# Designing a minibinder for a peptidase A2 domain

A tyrosine stands out on a strand of this target, between a phenylalanine and a lysine. The target is a peptidase A2 domain-containing protein from candidate division MSBL1.

Target sequence: MDYDKDYFSKKPAPFLEVEISDPKSIQTTSEDAILDSGSFISTIPPHIAEELPLTIRGNPIPIYGELKETVYVCLSFLEFSFYKRIALWKLPKGHAVIGRDILNELKVVLDGKNFNFEIIDC

Starting binder, 88 residues: SPTISVDPNVNPPLAIVEVASGTDEEIRELARRGAHAVIAVLLDRSFVGTIDVRLSDGTRVIFRAEVVRTPLGDGEKRHRITRLERIQ

This is the structural model for those sequences.
Amino acid sequence: MDYDKDYFSKKPAPFLEVEISDPKSIQTTSEDAILDSGSFISTIPPHIAEELPLTIRGNPIPIYGELKETVYVCLSFLEFSFYKRIALWKLPKGHAVIGRDILNELKVVLDGKNFNFEIIDC
Amino acid sequence: SPTISVDPNVNPPLAIVEVASGTDEEIRELARRGAHAVIAVLLDRSFVGTIDVRLSDGTRVIFRAEVVRTPLGDGEKRHRITRLERIQ
Repeated sequence: MDYDKDYFSKKPAPFLEVEISDPKSIQTTSEDAILDSGSFISTIPPHIAEELPLTIRGNPIPIYGELKETVYVCLSFLEFSFYKRIALWKLPKGHAVIGRDILNELKVVLDGKNFNFEIIDC
Repeated sequence: SPTISVDPNVNPPLAIVEVASGTDEEIRELARRGAHAVIAVLLDRSFVGTIDVRLSDGTRVIFRAEVVRTPLGDGEKRHRITRLERIQ
């Protein structure tokens, strides 16, 4: 899978398209997500909660000193689906984040020299 | 809106996905979601069974599915589809 070469100041980053849904619905929306081992939690843009019938559940969590609402979703990409609580976070490009809560359940190979990555089930 | 129902009492287990219409790619994605829904209903077990996507025009698209479920704690889970093969 190729990196996104247009991300922030032309420093390519590993992106893939994810599908987001409420766990009890087949209705989905797509978003580009960055693989970010520096994030302890995965996030989606808040506008997705307006497009889908997502229910805010649980206590807000602090991200960089700000409390963020969380939603329980199905987040899918490739052959994987994750049924889990993630945070609502608005980033400048409007993208989602795949954090360590998901990455620690995968084997990911980042080849920054070739701007390429691979997700391997283990 | 598409609907998913699961019949756990047949062998192998059956998921039925009802949808008005869809492209082949959309139908396959609905089958993928059907496979994941079966595991959510059948608790902690891996799934081997059939996903039946039914369109409102009477068309049926049938998949053989294998899905492995990994619990993550706190009611969270990871599914991995290890096989999703159209058979009809």

All structures and binding changes here are a computer model's predictions, not observations.

That tyrosine is target Y83. The binder's fifth strand pairs backbone to backbone with target E79, S81 and Y83, while its helix lies alongside. Each mutant is compared with the template, the best design so far.

## The strand pairing and its flanks

Q: What do V17F, H36Q and R80G together do to predicted binding?

A: It becomes far weaker, and no reliable complex emerges. In the template, helix residue H36 hydrogen-bonds to target S81, strand residue R80 forms a salt bridge with target D121, and V17 has no steady contact. Glycine cannot form that bridge, but the mutations' effects cannot be separated.

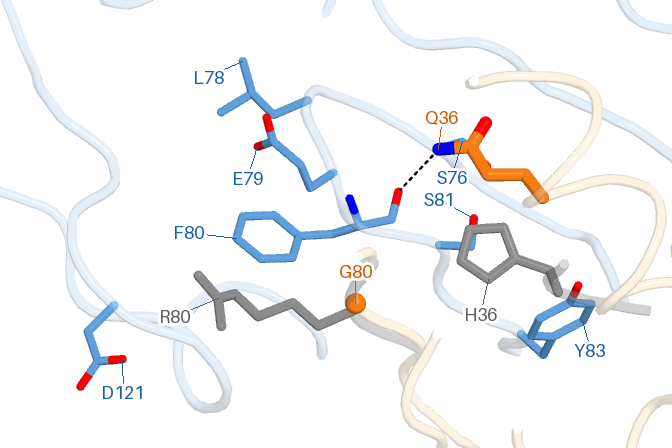
H36Q and R80G near target F80, S81 and D121, with old side chains gray, new ones orange and target residues blue. Each close-up shows one of several predicted models, with close polar atoms joined by dashes; the description keeps to bonds found in a majority of the models.

Q: After E76Y, how well does the binder bind?

A: Probably far less well, with no dependable docking. Binder E76, at the start of the pairing strand, rests against target K84 and hydrogen-bonds to the backbone of R85. A bulky, uncharged ring may suit this basic patch poorly.

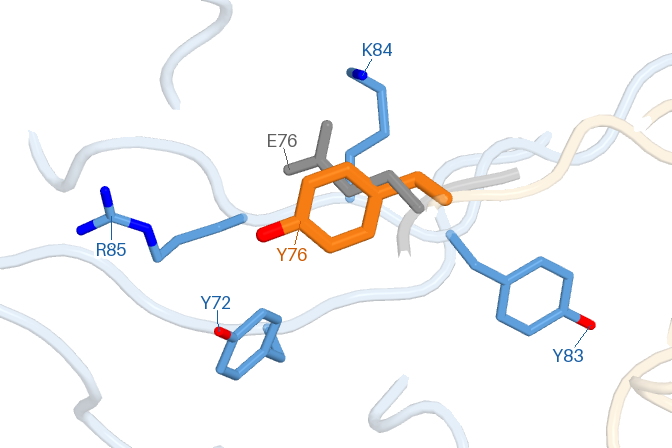
E76Y beside target Y83, K84 and R85.

Q: Does the R33Y mutant retain less predicted affinity than the template?

A: No, about the same. On the helix, arginine only grazes target E19, I26 and T28, and tyrosine grazes the last two. Binder I39, A40 and L43 gain contacts with target Y83, without net benefit. The template stays.

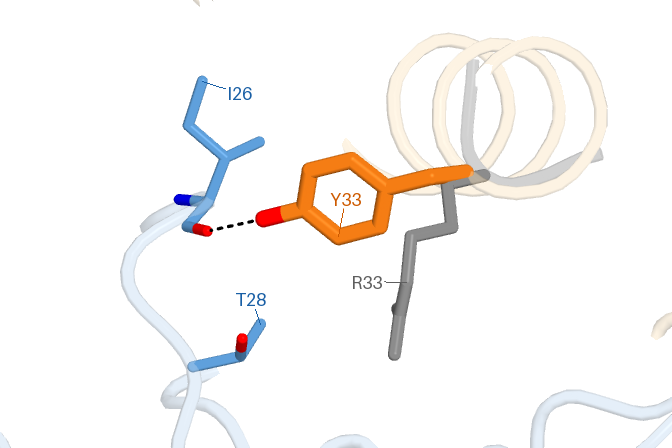
R33Y near target I26 and T28, with the old binder overlaid on the new pose.

Q: Is modelled binding worse or better with I4T?

A: Neither. Isoleucine on the binder's first strand leans on target I26, which threonine hardly reaches. That hydrophobic contact seems dispensable, and the template stays.

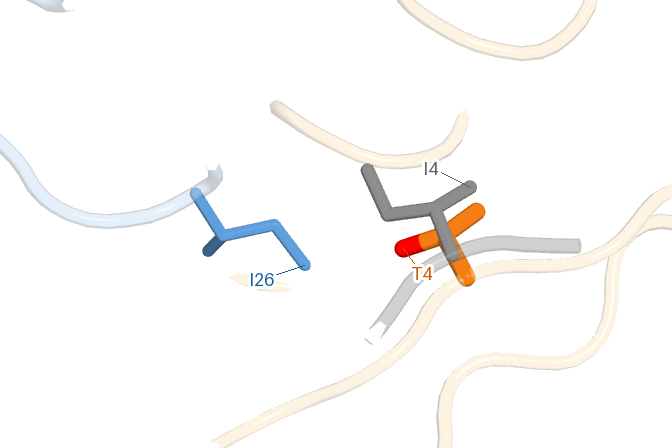
I4T beside target I26.

Q: Where does the R33S, L72V, K77E mutant land relative to the template?

A: Far below it in predicted binding, with no trustworthy pose. Binder R33 was peripheral, L72 lay against target E105, and K77 paired with and leaned on target Y83. Reversing that lysine's charge may matter, but nothing isolates it.

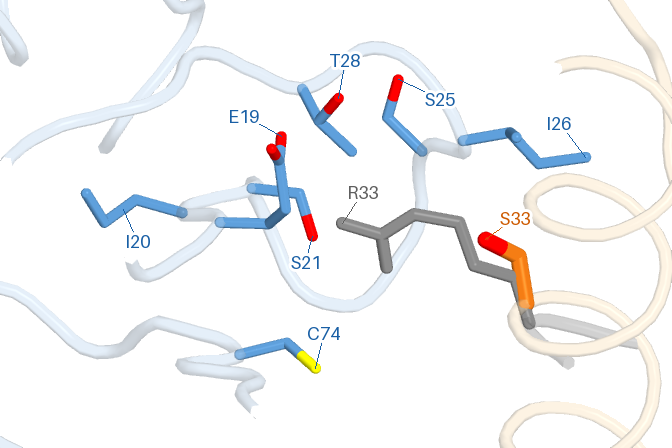
R33S near target E19, I26 and T28, overlaid on the template's pose.

Q: What consequence do I4M, H36Y and I81K have for predicted binding?

A: It weakens greatly, and the model cannot place the binder with confidence. The original residues met target I26, S81 and E79, respectively. Position 4 tolerated threonine, so suspicion leans toward the other two, without proof.

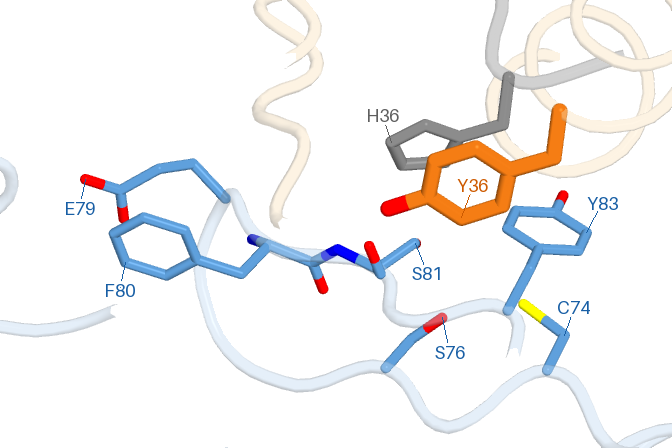
H36Y near target F80, S81 and Y83, overlaid on the template's pose.

Q: After H79D, how well does the binder bind?

A: Probably better, and this becomes the template. Binder position 79, midway along the strand, keeps its backbone pairing with target S81 but stops packing against Y83. The contacts do not explain the gain.

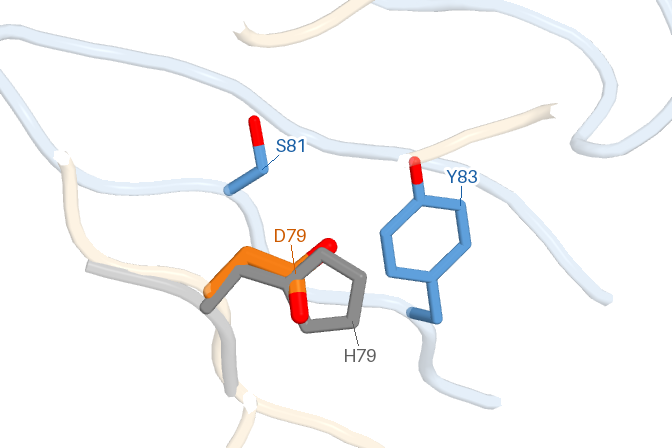
H79D beside target S81 and Y83.

Q: Does the E76D mutant retain less predicted affinity?

A: No, about the same, so it is not adopted. Binder E76 now forms a salt bridge with target K84. The shorter aspartate keeps it while losing the hydrogen bond to target R85's backbone. Set beside E76Y, this suggests that charge matters more than reach.

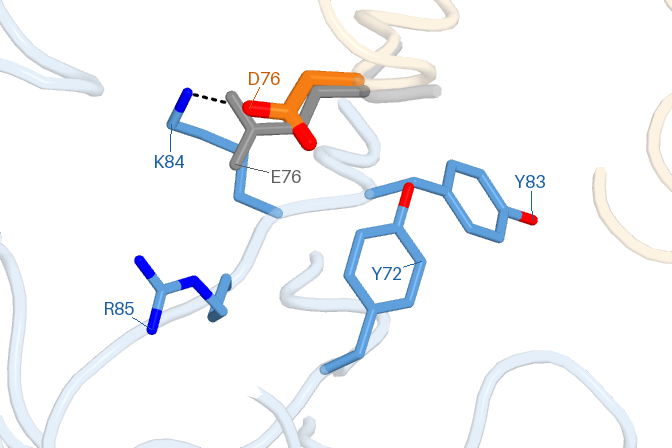
E76D beside target K84 and R85.

## The helix face and the paired strand

Q: Is modelled binding worse or better with A40R?

A: Better, and A40R joins the template. Alanine on the helix scarcely reached target Y83. Arginine lies against target S21, P23, C74 and Y83, hydrogen-bonding to S21 and the backbone of S25. Its long stem and polar tip appear to fill unused space. Binder R33 also gains a salt bridge with target E19, and binder V41 meets target I26.

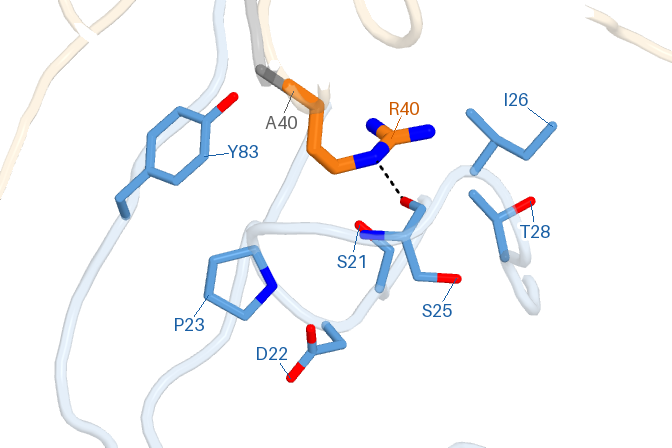
A40R among target S21, P23, S25 and Y83.

Q: Where does the I81Y mutant land relative to the template?

A: Below it in predicted binding. At the strand's far end, both side chains lie against target E79 and the backbone pairing holds. However, binder H36 stops packing against target S81, so the larger ring may disturb the fit nearby.

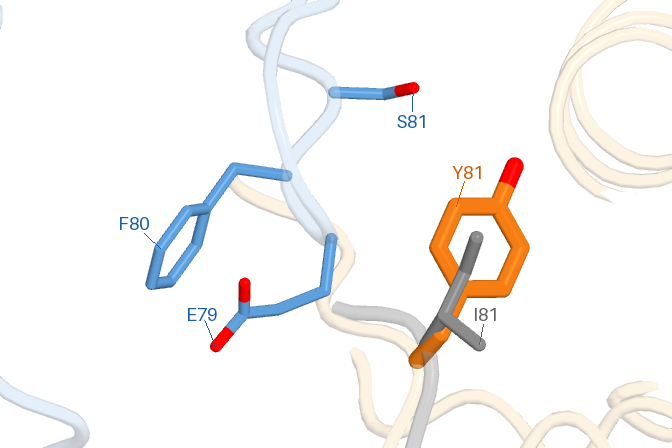
I81Y beside target E79, F80 and S81.

Q: What does V41G do to predicted binding?

A: Essentially nothing. This helix valine touches target S25 and I26, whereas glycine makes no lasting contact. The packing appears optional, and the template keeps valine.

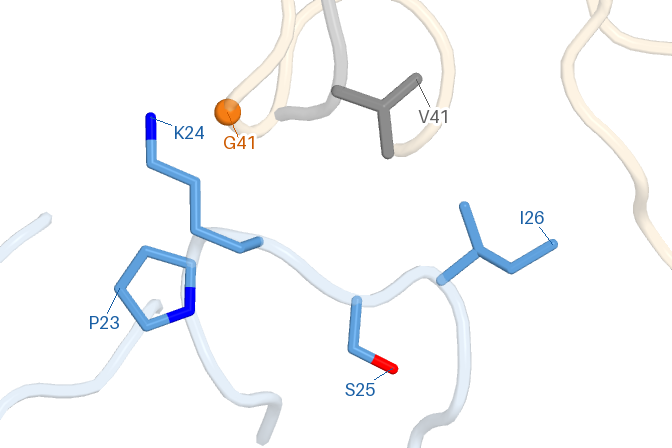
V41G near target S25 and I26.

Q: After R78V, how well does the binder bind?

A: Probably better, so R78V is carried forward. Arginine lay across target F80 and F82 and hydrogen-bonded to the backbone of E105. Valine touches only F82. Its preference for strands and its nonpolar fit against the ring may outweigh the lost contacts.

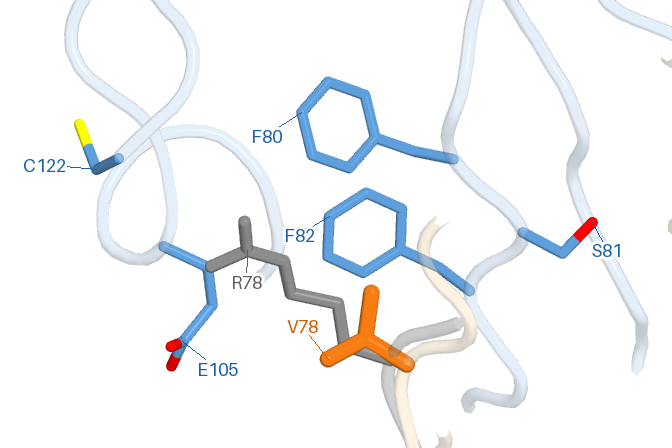
R78V near target F80, F82 and E105.

Q: Does the A37R, E76D, R80K mutant retain less predicted affinity?

A: No, it holds more, and all three enter the template. On the helix, A37 only brushed target I26. R37 packs against it, hydrogen-bonds to target T28 and forms a salt bridge with target E19. Binder D76 and K80 preserve the bridges to target K84 and D121, though position 76 loses target Y83 and R85. The new arginine is a plausible source of the gain, but it is never tested alone.

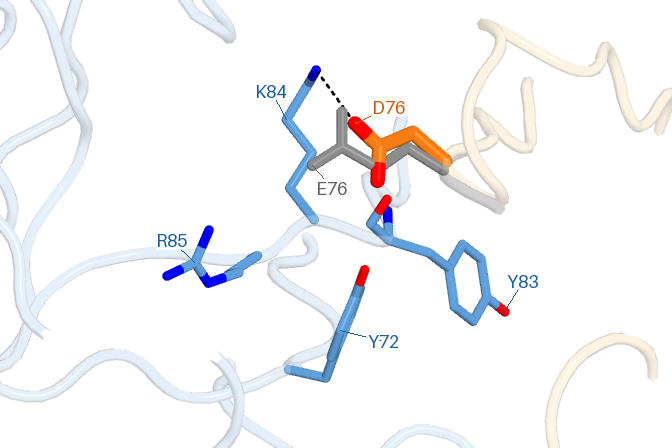
E76D beside target Y83, K84 and R85.

Q: Is modelled binding worse or better with R37K, R40K and R69K?

A: Worse. Binder K37 still hydrogen-bonds to target T28 but loses the E19 salt bridge. K40 keeps its hydrogen bonds but leaves target P23 and Y83. On the fourth strand, K69 loses arginine's hydrogen bond to target Y83. Charge is conserved, so arginine's broad, flat tip may matter at one or more of these positions.

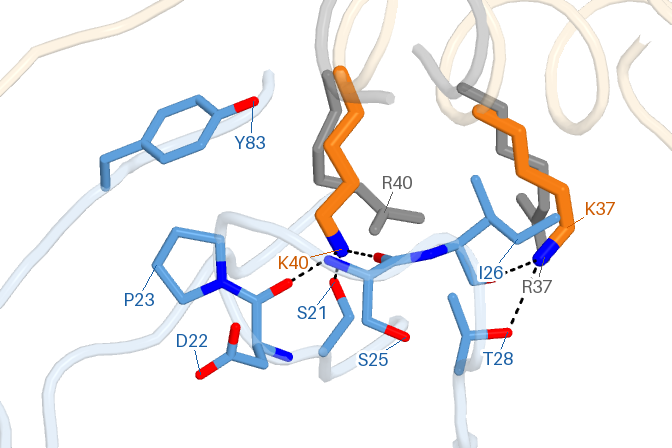
R40K and R37K near target S21, P23, I26, T28 and Y83.

## Around target E79 to S81

Q: Where does the I81T mutant land relative to the template?

A: Far below it in predicted binding, with no convincing complex. Binder I81 pairs with and rests on target E79. Threonine is also branched, but smaller and polar. Given I81Y, this position seems to need a medium-sized aliphatic side chain.

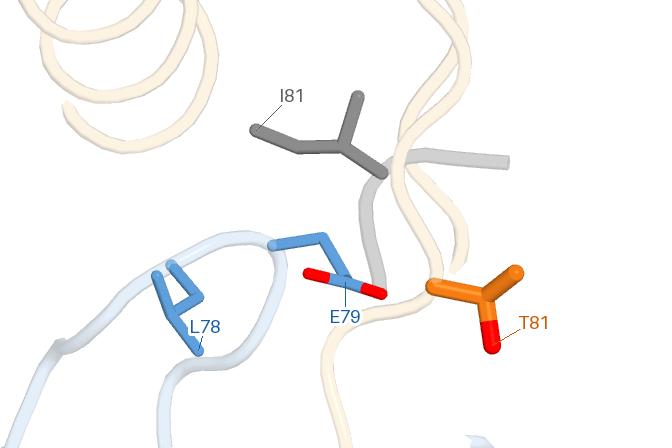
I81T near target L78 and E79, overlaid on the template's pose.

Q: What consequence does H36W have for predicted binding?

A: It weakens. Binder H36 nestles against target S76, E79, F80 and S81, hydrogen-bonding to S81 and the backbones of L78 and F80. Tryptophan keeps most of the packing but none of those bonds, and binder R33 and R37 lose their salt bridges to target E17 and E19. The larger ring probably shifts the helix.

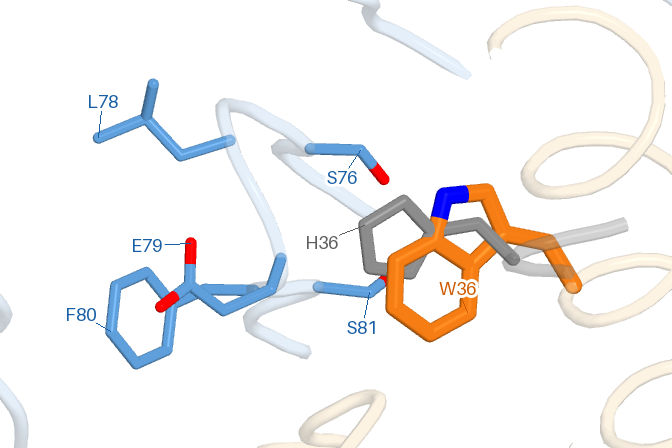
H36W among target S76, L78, E79, F80 and S81.

## What this target wants

The best design carries A37R, A40R, E76D, R78V, H79D and R80K. It is predicted to bind far better than the start, with a confidently modelled interface.

Final binder: SPTISVDPNVNPPLAIVEVASGTDEEIRELARRGAHRVIRVLLDRSFVGTIDVRLSDGTRVIFRAEVVRTPLGDGDKVDKITRLERIQ

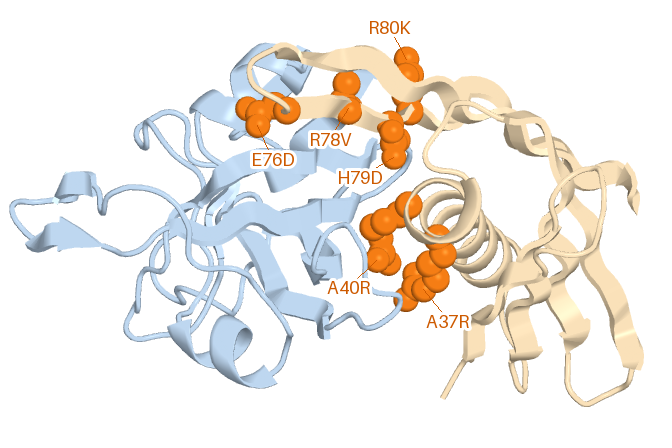
The final complex, with the target pale blue, the binder pale orange and changed side chains as orange spheres.

The predictions favor a binder strand paired through positions 77, 79 and 81 with target Y83, S81 and E79. Along it, they favor an acid at 76 facing target K84, valine at 78 against target F82, aspartate at 79 and isoleucine at 81. A basic residue at 80 bridges to target D121.

On the helix, they favor histidine at 36 for its hydrogen bonds around target S81, arginine at 40 between target S21 and Y83, and probably arginine at 37 toward target E19. Packing on target I26 from binder positions 4 and 41 appears to matter little.

They disfavor tyrosine at 76, tryptophan at 36, tyrosine or threonine at 81, and swapping the arginines at 37, 40 and 69 for lysines all together.